The binder covers a broad surface of a T6SS immunity protein Tdi1 domain-containing protein from Flavobacteriaceae. That surface runs from an exposed strand edge, across a hydrophobic loop, to helices rich in glutamate. All structures and binding effects described here come from computation, and none has been measured in a laboratory.

Target sequence: MNIESFKNKYKNQKKLIDQKSAELTTPIKEINELFEQFGGFSFEKGIFRIHNFETSKKWTEIICETFPKYTNRIIVFGFDWIGRQYAKDINENFTYLFDIATGEDFILEQHISEFFNVDLIEYADETLDITGFKSWNSKNIELKFNEVVAYKVPLWLGGKDDPSNYEIFDAEVNWEINRQLMNK

Starting design, a 90-residue minibinder: RTLRSPDGGTISWREYLRRRRSRSSRLASLSPEELAEVPEDLFGDASADVLALLSRFFSRGVISLSALDESRQEELKEVVEAKREARRAA

Modelled complex:
Amino acid sequence: MNIESFKNKYKNQKKLIDQKSAELTTPIKEINELFEQFGGFSFEKGIFRIHNFETSKKWTEIICETFPKYTNRIIVFGFDWIGRQYAKDINENFTYLFDIATGEDFILEQHISEFFNVDLIEYADETLDITGFKSWNSKNIELKFNEVVAYKVPLWLGGKDDPSNYEIFDAEVNWEINRQLMNK
Amino acid sequence: RTLRSPDGGTISWREYLRRRRSRSSRLASLSPEELAEVPEDLFGDASADVLALLSRFFSRGVISLSALDESRQEELKEVVEAKREARRAA
Repeated sequence: MNIESFKNKYKNQKKLIDQKSAELTTPIKEINELFEQFGGFSFEKGIFRIHNFETSKKWTEIICETFPKYTNRIIVFGFDWIGRQYAKDINENFTYLFDIATGEDFILEQHISEFFNVDLIEYADETLDITGFKSWNSKNIELKFNEVVAYKVPLWLGGKDDPSNYEIFDAEVNWEINRQLMNK
Repeated sequence: RTLRSPDGGTISWREYLRRRRSRSSRLASLSPEELAEVPEDLFGDASADVLALLSRFFSRGVISLSALDESRQEELKEVVEAKREARRAA
């Protein structure tokens, strides 16, 4: 899969985590190529992160527990600084967006390559809120691979999508808190 | 650009983001007592000190974890992971 435009725009690239086990694969050729090249990488201090085979397996399970209709249908491949998870359909050329803060699941693109080469390029600020990240992150904190920026007062409980309500959370802890609130 | 729901409808990215910023509260449907119970459901194996602190915060609708040091926040992550694995194994 060719993502040269993405590589040229997102130049601050760091591998933050390694896999512990022997090489794994997914049923999706493009995902295997992506993880071989960028698995465990963080881009631009955490604006976007690409899973490796191990974290992808874990997060695919978490997403499918949250939204059971996707069981055996998707592979989660990446996530953004506000904790939204992105997946590819195993059979169709769909990319999905999962937002636990609102409980929403959306179809974004027909091809994962367009996600990286169009959505994260031409529509980078709308997709990832790069302006909001820079405004919030005046101290240039580098998010750890497992860290996201989320809400002290969840949207479910009347919190505002505003930097005064932002805090760094472990991504899985934040997901689980909001999953439980969503289900109340 | 647009977002599609798997169940049919579409919305624009602008509309999705506008709704995200102005989302309605559910606080009227949950009492402080109901909110205070959430930390035990999530983190039941965590220490009593941590659960008590989180219960006070949740009863006000606040989940700020920054009052906990890094080791206690790591403990919460481990509890969440263990509970998820227990649900999968059942």

Each mutant is made from the incumbent, the best design so far, and compared with it. Swaps always name binder residues, and the partners those residues touch belong to the target.

Trp13Ala + Leu30Ile + Arg84Gln + Arg87Phe alters both ends of the interface. Trp13 lies against target Leu97, Glu126 and Thr127, and Leu30 grazes Lys184. In the binder's fourth helix, Arg84 forms salt bridges with Glu61 and Glu172, and Arg87 with Glu65 and Glu176. The predicted loss is large. The mutant cannot be placed reliably, so its contacts are unknown, but losing a large ring and two well-paired charges is a plausible cause.

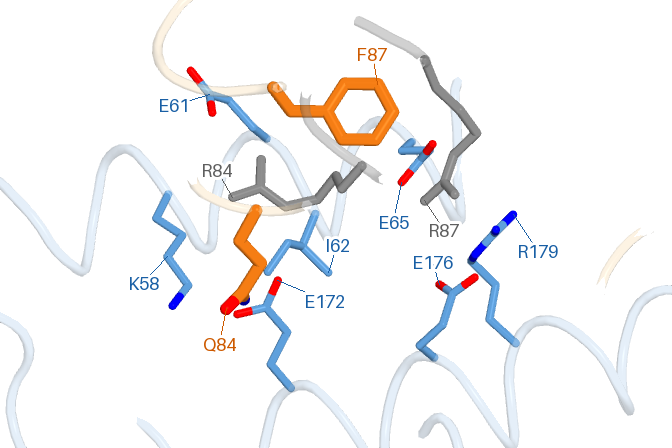
Arg84Gln + Arg87Phe, overlaid on the incumbent's pose, with old side chains gray, new ones orange and target residues, including Glu61, Glu65, Glu172 and Glu176, blue. Each close-up shows one of several predicted models, with close polar atoms joined by dashes; the description keeps to bonds found in a majority of the models.

Tyr16Glu replaces a first-helix residue that hydrogen-bonds to target Arg84 and Asp99 and rests on Leu97 and Phe106. The modelled interaction gets weaker. Glutamate forms a salt bridge with target Arg84 but sits close to Asp99 and Glu104, whose repulsion probably outweighs it.

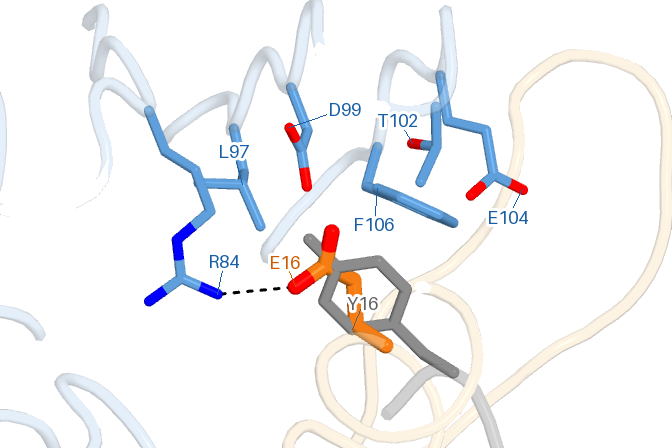
Tyr16Glu beside target Arg84, Asp99 and Glu104.

Ser5Ala changes a first-strand residue that only brushes target Asp105 and Phe106. Predicted binding is essentially unchanged, and the incumbent stays. Alanine makes the same faint contact, suggesting that the hydroxyl contributes little.

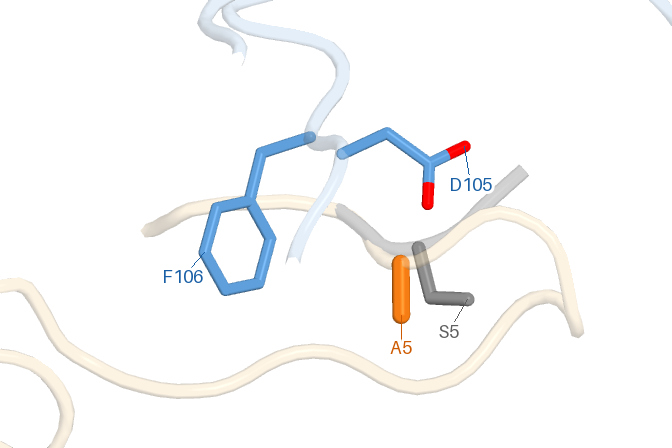
Ser5Ala near target Asp105 and Phe106.

Tyr16Phe removes the hydroxyl that links the binder to target Arg84 and Asp99. This mutant is predicted to bind more weakly. The ring still meets Leu97 and Phe106, but both hydrogen bonds are gone. Tyrosine likely suits this spot because its neutral hydroxyl can both donate and accept, serving partners of opposite charge.

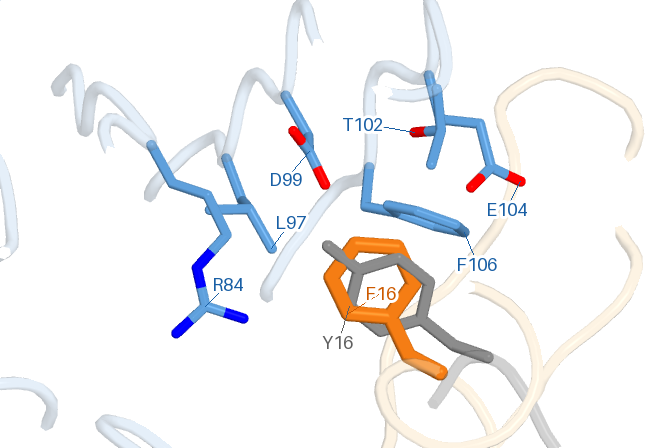
Tyr16Phe among target Arg84, Leu97, Asp99 and Phe106.

Leu3Tyr enlarges a first-strand side chain that leans on target Phe106. The calculation disfavors it. Tyrosine also reaches Leu97 and Leu108, but binder Arg1 loses its salt bridge to Glu126 and its hydrogen bond to Thr127. The bulkier ring may gain its contacts by displacing that neighbor.

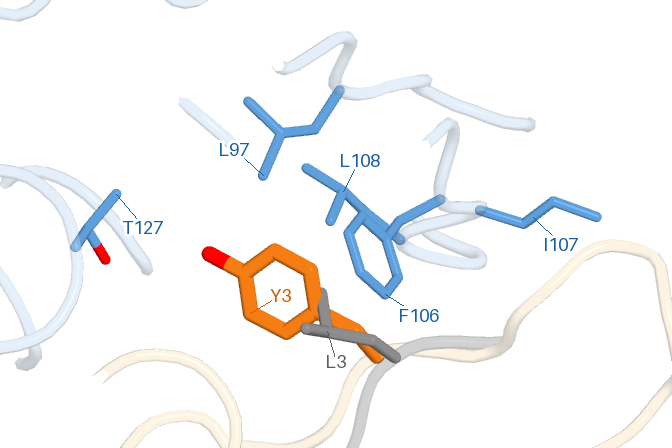
Leu3Tyr with target Leu97, Phe106 and Leu108.

Val80Ala trims a fourth-helix residue seated against target Glu172 and Glu176. The modelled interaction gets much weaker. Alanine has no lasting contact, the binder shifts, and its Leu42 comes away from Glu176 and Ile177, as does its Phe43 from Val173. Valine's bulk seems to help position both the second and fourth helices.

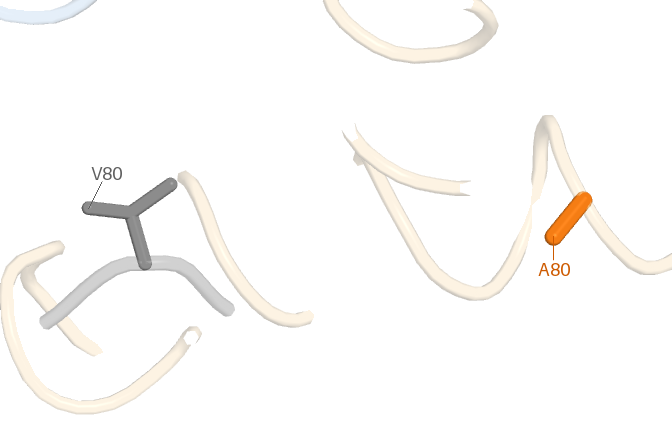
Val80Ala, with the incumbent overlaid on the mutant's pose and no target residue near enough to draw.

Ser25Asp + Arg26Val + Leu42Glu + Arg87Lys touches a loop and two helices. Ser25 meets target Leu157, Arg26 contacts Trp156 and the backbone of Leu181 and Lys184, Leu42 covers Glu176, Ile177 and Gln180, and Arg87 bridges Glu65 and Glu176. A large predicted loss follows. In a shifted pose, Asp25 only skims Lys160, Val26 and Glu42 find no stable partners, and Lys87 keeps only Glu65. An acid facing a partly hydrophobic, partly acidic patch is one suspect among several.

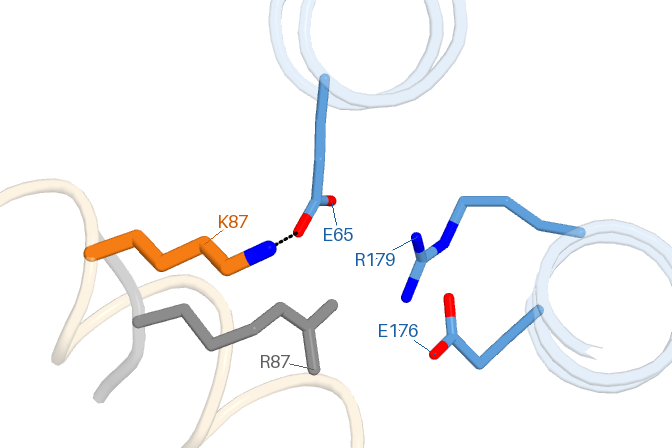
Arg87Lys with target Glu65, Glu176 and Arg179.

Ser5Ala + Leu27Pro + Ile63Phe + Ser66Gly combines the earlier strand swap with three in loops. Leu27 touches target Leu157, Ile63 lies against Lys152, Pro154, Phe169 and Ile177, and the Ser66 backbone hydrogen-bonds to Glu167. The mutant is predicted to bind more tightly and becomes the incumbent, carrying all four swaps forward. Phe63 keeps a backbone bond to Lys152 and nestles among Pro154, Leu157, Ile177 and Leu181. Pro27 adds Trp156, while Ala5 and Gly66 retain the old contacts. Better filling of the hydrophobic pocket is a reasonable explanation, though Phe63 is not tested alone.

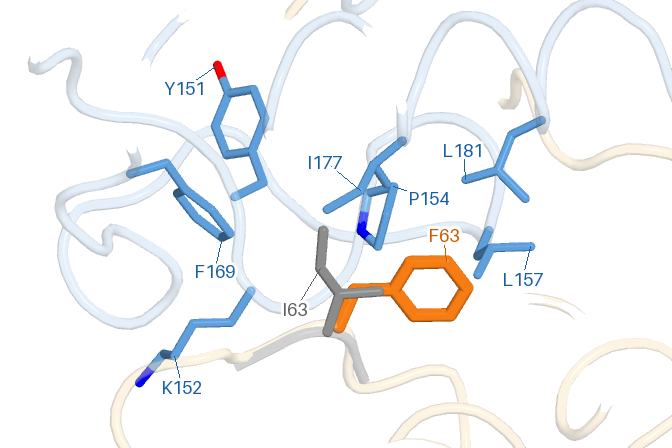
Ile63Phe among target Pro154, Leu157, Phe169, Ile177 and Leu181.

Arg84Asp reverses the charge of the binder residue that pairs with target Glu61 and Glu172 and touches Ile62. It is strongly disfavored by the calculation. Aspartate contacts Lys58 but loses both salt bridges and sits near Glu172, so attraction has probably turned into repulsion.

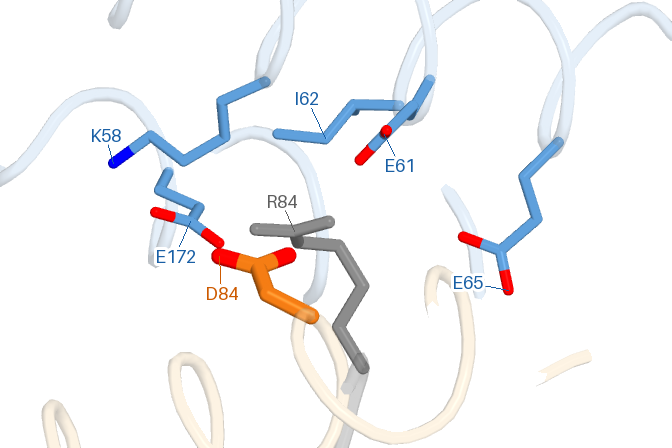
Binder Arg84Asp facing target Lys58, Glu61 and Glu172.

Ala28Leu lengthens a loop residue with no consistent target partner. The result is a predicted gain, and the swap joins the incumbent. Leucine settles against target Trp156 and Leu181, and its backbone hydrogen-bonds to that of Trp156. Burying this side chain probably anchors the loop, outweighing a salt bridge lost between binder Asp41 and target Lys184.

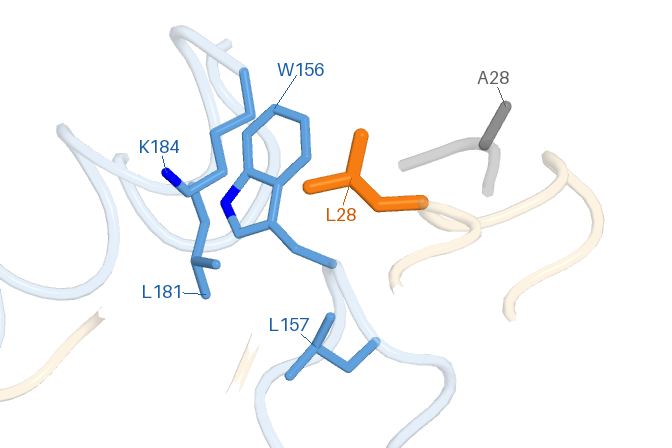
Ala28Leu beside target Trp156, Leu157, Leu181 and Lys184.

Arg20Val + Arg23Ser + Leu30Glu + Arg87Ser removes three arginines. Arg20, in the first helix, pairs with target Asp99 and Asp161 and hydrogen-bonds to Tyr151. Arg23 touches Leu155, Leu30 touches Lys184, and Arg87 holds Glu65 and Glu176. Predicted binding is far weaker. No dependable pose emerges to explain this, although stripping positive charge opposite acidic patches is a likely contributor.

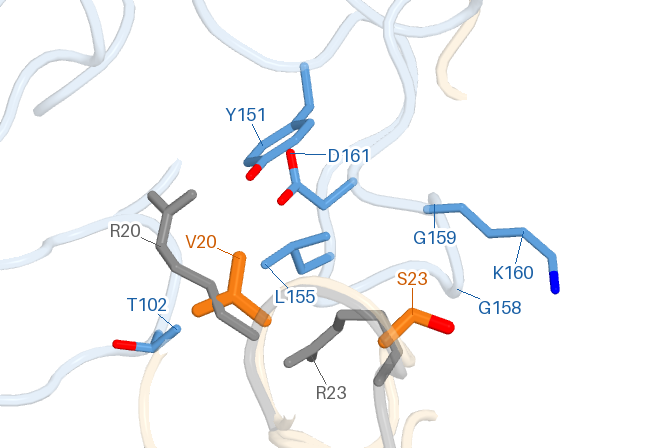
Arg20Val + Arg23Ser near target Tyr151, Leu155 and Asp161.

Arg20Lys + Leu42Met + Glu81Lys + Arg88Ala changes that same arginine and the leucine covering target Glu176, Ile177 and Gln180. In the fourth helix, Glu81 pairs with target Lys58, and Arg88 with Glu61. The modelled interaction weakens sharply. Lys20 keeps only the Asp99 bridge, Met42 misses Glu176, and both of those fourth-helix pairs disappear. Binder Leu28 also loses its backbone bond, so the damage may be cumulative.

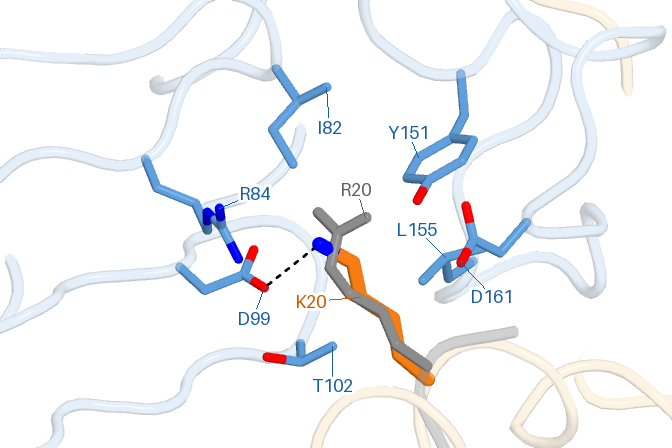
Arg20Lys with target Arg84, Asp99, Tyr151 and Asp161.

In Ile11Arg + Leu17Asn + Phe63Tyr + Ser64Thr, the first two original residues touch target Phe106 and Glu126, respectively. Phe63 fills its pocket, and Ser64 contacts Lys152 and hydrogen-bonds to Glu167. The mutant is predicted to bind much more weakly. Arg11 and Asn17 stay with their partners, but Tyr63 and Thr64 disengage, and binder Leu65 and Gly66 lose their backbone bonds to Glu167. A hydroxyl in the hydrophobic pocket could dislodge this loop, as could the branched threonine next door.

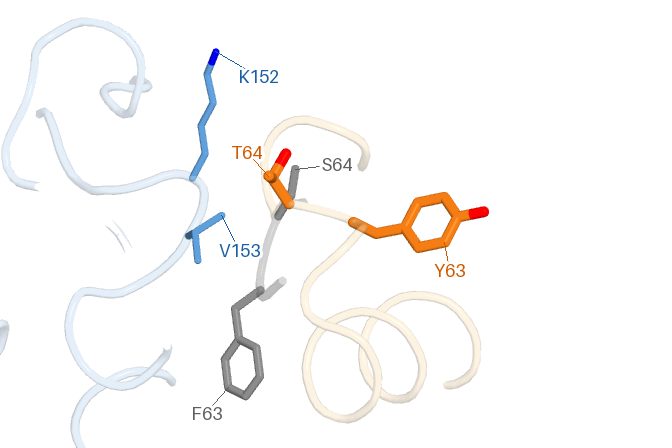
Phe63Tyr + Ser64Thr near target Lys152 and Val153, with the incumbent overlaid on the mutant's pose.

Arg20Tyr + Pro27Val + Val38Ile + Glu70Asp replaces the arginine between target Asp99 and Asp161, the proline on Leu157, and two residues that graze Lys184 and Lys144, respectively. The calculation has no clear preference, so the incumbent remains. Tyr20 hydrogen-bonds to Asp99 and lies against Thr102, Tyr151, Leu155 and Asp161. Val27 adds Gly158, Ile38 meets Lys184 more fully, and Asp70 has no regular partner. The extra packing may offset the missing salt bridges.

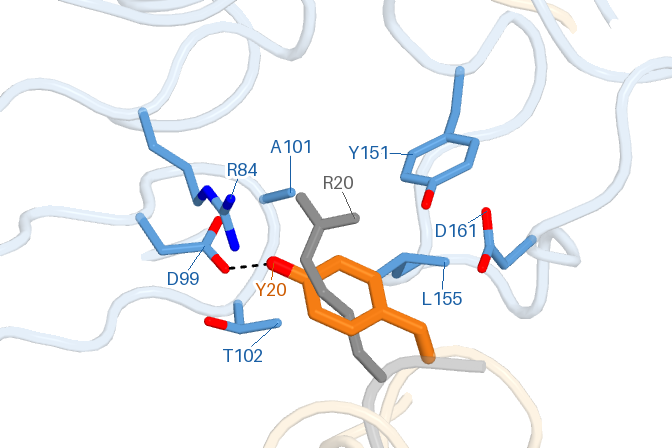
Arg20Tyr among target Asp99, Thr102, Tyr151, Leu155 and Asp161.

Pro6Ala alters a loop residue resting on target Asp105. The modelled interaction stays about level, and the swap is not kept. Alanine only brushes Lys69 and Asp105, which suggests that this contact matters little.

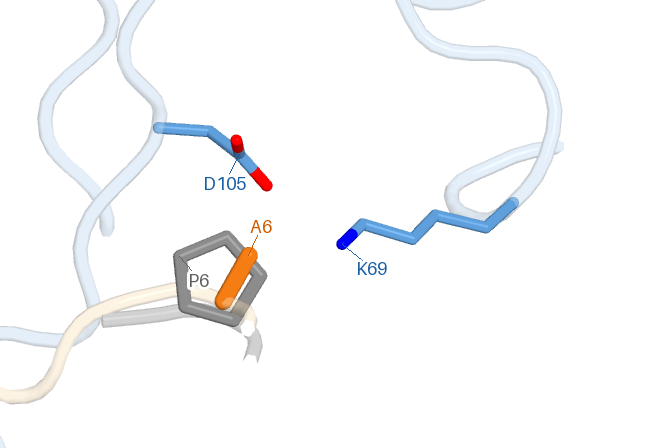
Pro6Ala near target Lys69 and Asp105.

Arg21Ile + Asp41Lys + Val80Met + Arg87Leu spans three helices. Arg21 skims target Asp161, Asp41 skims Gln180 and Lys184, Val80 sits on Glu172 and Glu176, and Arg87 pairs with Glu65 and Glu176. The outcome is a large predicted loss. Met80 adds Val173, but Ile21 and Leu87 make no sustained contact, and Lys41 approaches the similarly charged Lys184. Lost salt bridges and new repulsion are plausible causes, leaving methionine's own effect unknown.

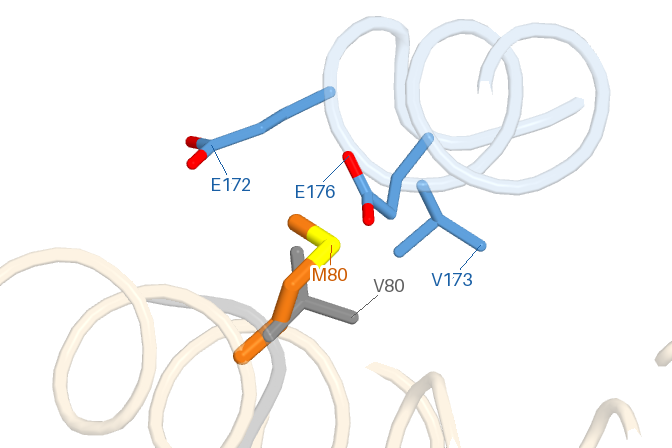
Val80Met against target Glu172, Val173 and Glu176.

Tyr16Arg + Asp41Gln + Phe43Tyr + Arg84Tyr replaces the tyrosine bonded to target Arg84 and Asp99, the aspartate near Lys184, the phenylalanine on Val173, and the binder arginine between Glu61 and Glu172. The calculation heavily disfavors it. Arg16 pairs with Asp99 but brings its charge close to target Arg84. Gln41 hydrogen-bonds to Lys184, Tyr43 keeps Val173, and Tyr84 trades its salt bridges for hydrogen bonds to Glu61 and the Lys58 backbone. Positions 16 and 84 are likely contributors, given the single swaps there.

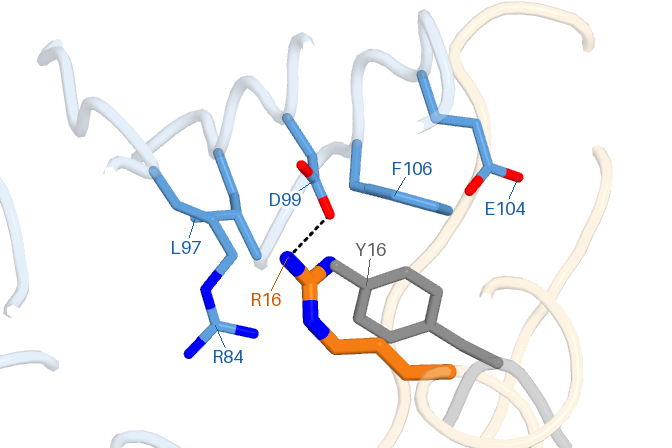
Tyr16Arg beside target Arg84, Leu97, Asp99 and Phe106.

The best design is Ser5Ala + Leu27Pro + Ala28Leu + Ile63Phe + Ser66Gly. It is predicted to bind far more tightly than the start, with a confidently modelled interface.

Final sequence: RTLRAPDGGTISWREYLRRRRSRSSRPLSLSPEELAEVPEDLFGDASADVLALLSRFFSRGVFSLGALDESRQEELKEVVEAKREARRAA

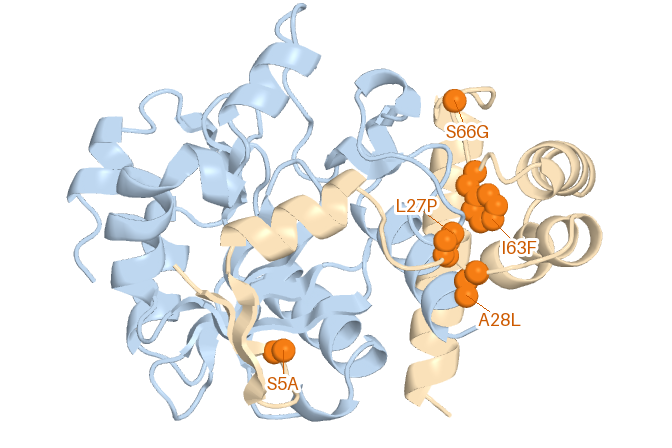
The whole final complex, with the target pale blue, the binder pale orange and side chains that differ from the start as orange spheres.

The predictions favor a binder that fills the hydrophobic middle of this surface while matching the charges on either side. Leucine at binder position 28 suits target Trp156 and Leu181, and is the only predicted gain traced to a single swap. Phenylalanine at 63 appears to suit the pocket around target Pro154 and Ile177, with backbone hydrogen bonds securing both loops.

Along the acidic helices, the calculation prefers arginine at binder position 84 and valine over alanine at 80. Arginine at 87 and leucine at 42 also look useful, although they are only ever replaced alongside other residues. At the other end, it favors tyrosine at 16, between target Arg84 and Asp99, and leucine over tyrosine at 3. Binder positions 5 and 6 tolerate alanine.

The predictions argue against acids at binder positions 16 and 84, removing the hydroxyl at 16 and shrinking 80. More tentatively, they discourage polar groups at 42 and 63. A new contact is not expected to help much if it costs well-placed hydrogen bonds or salt bridges nearby.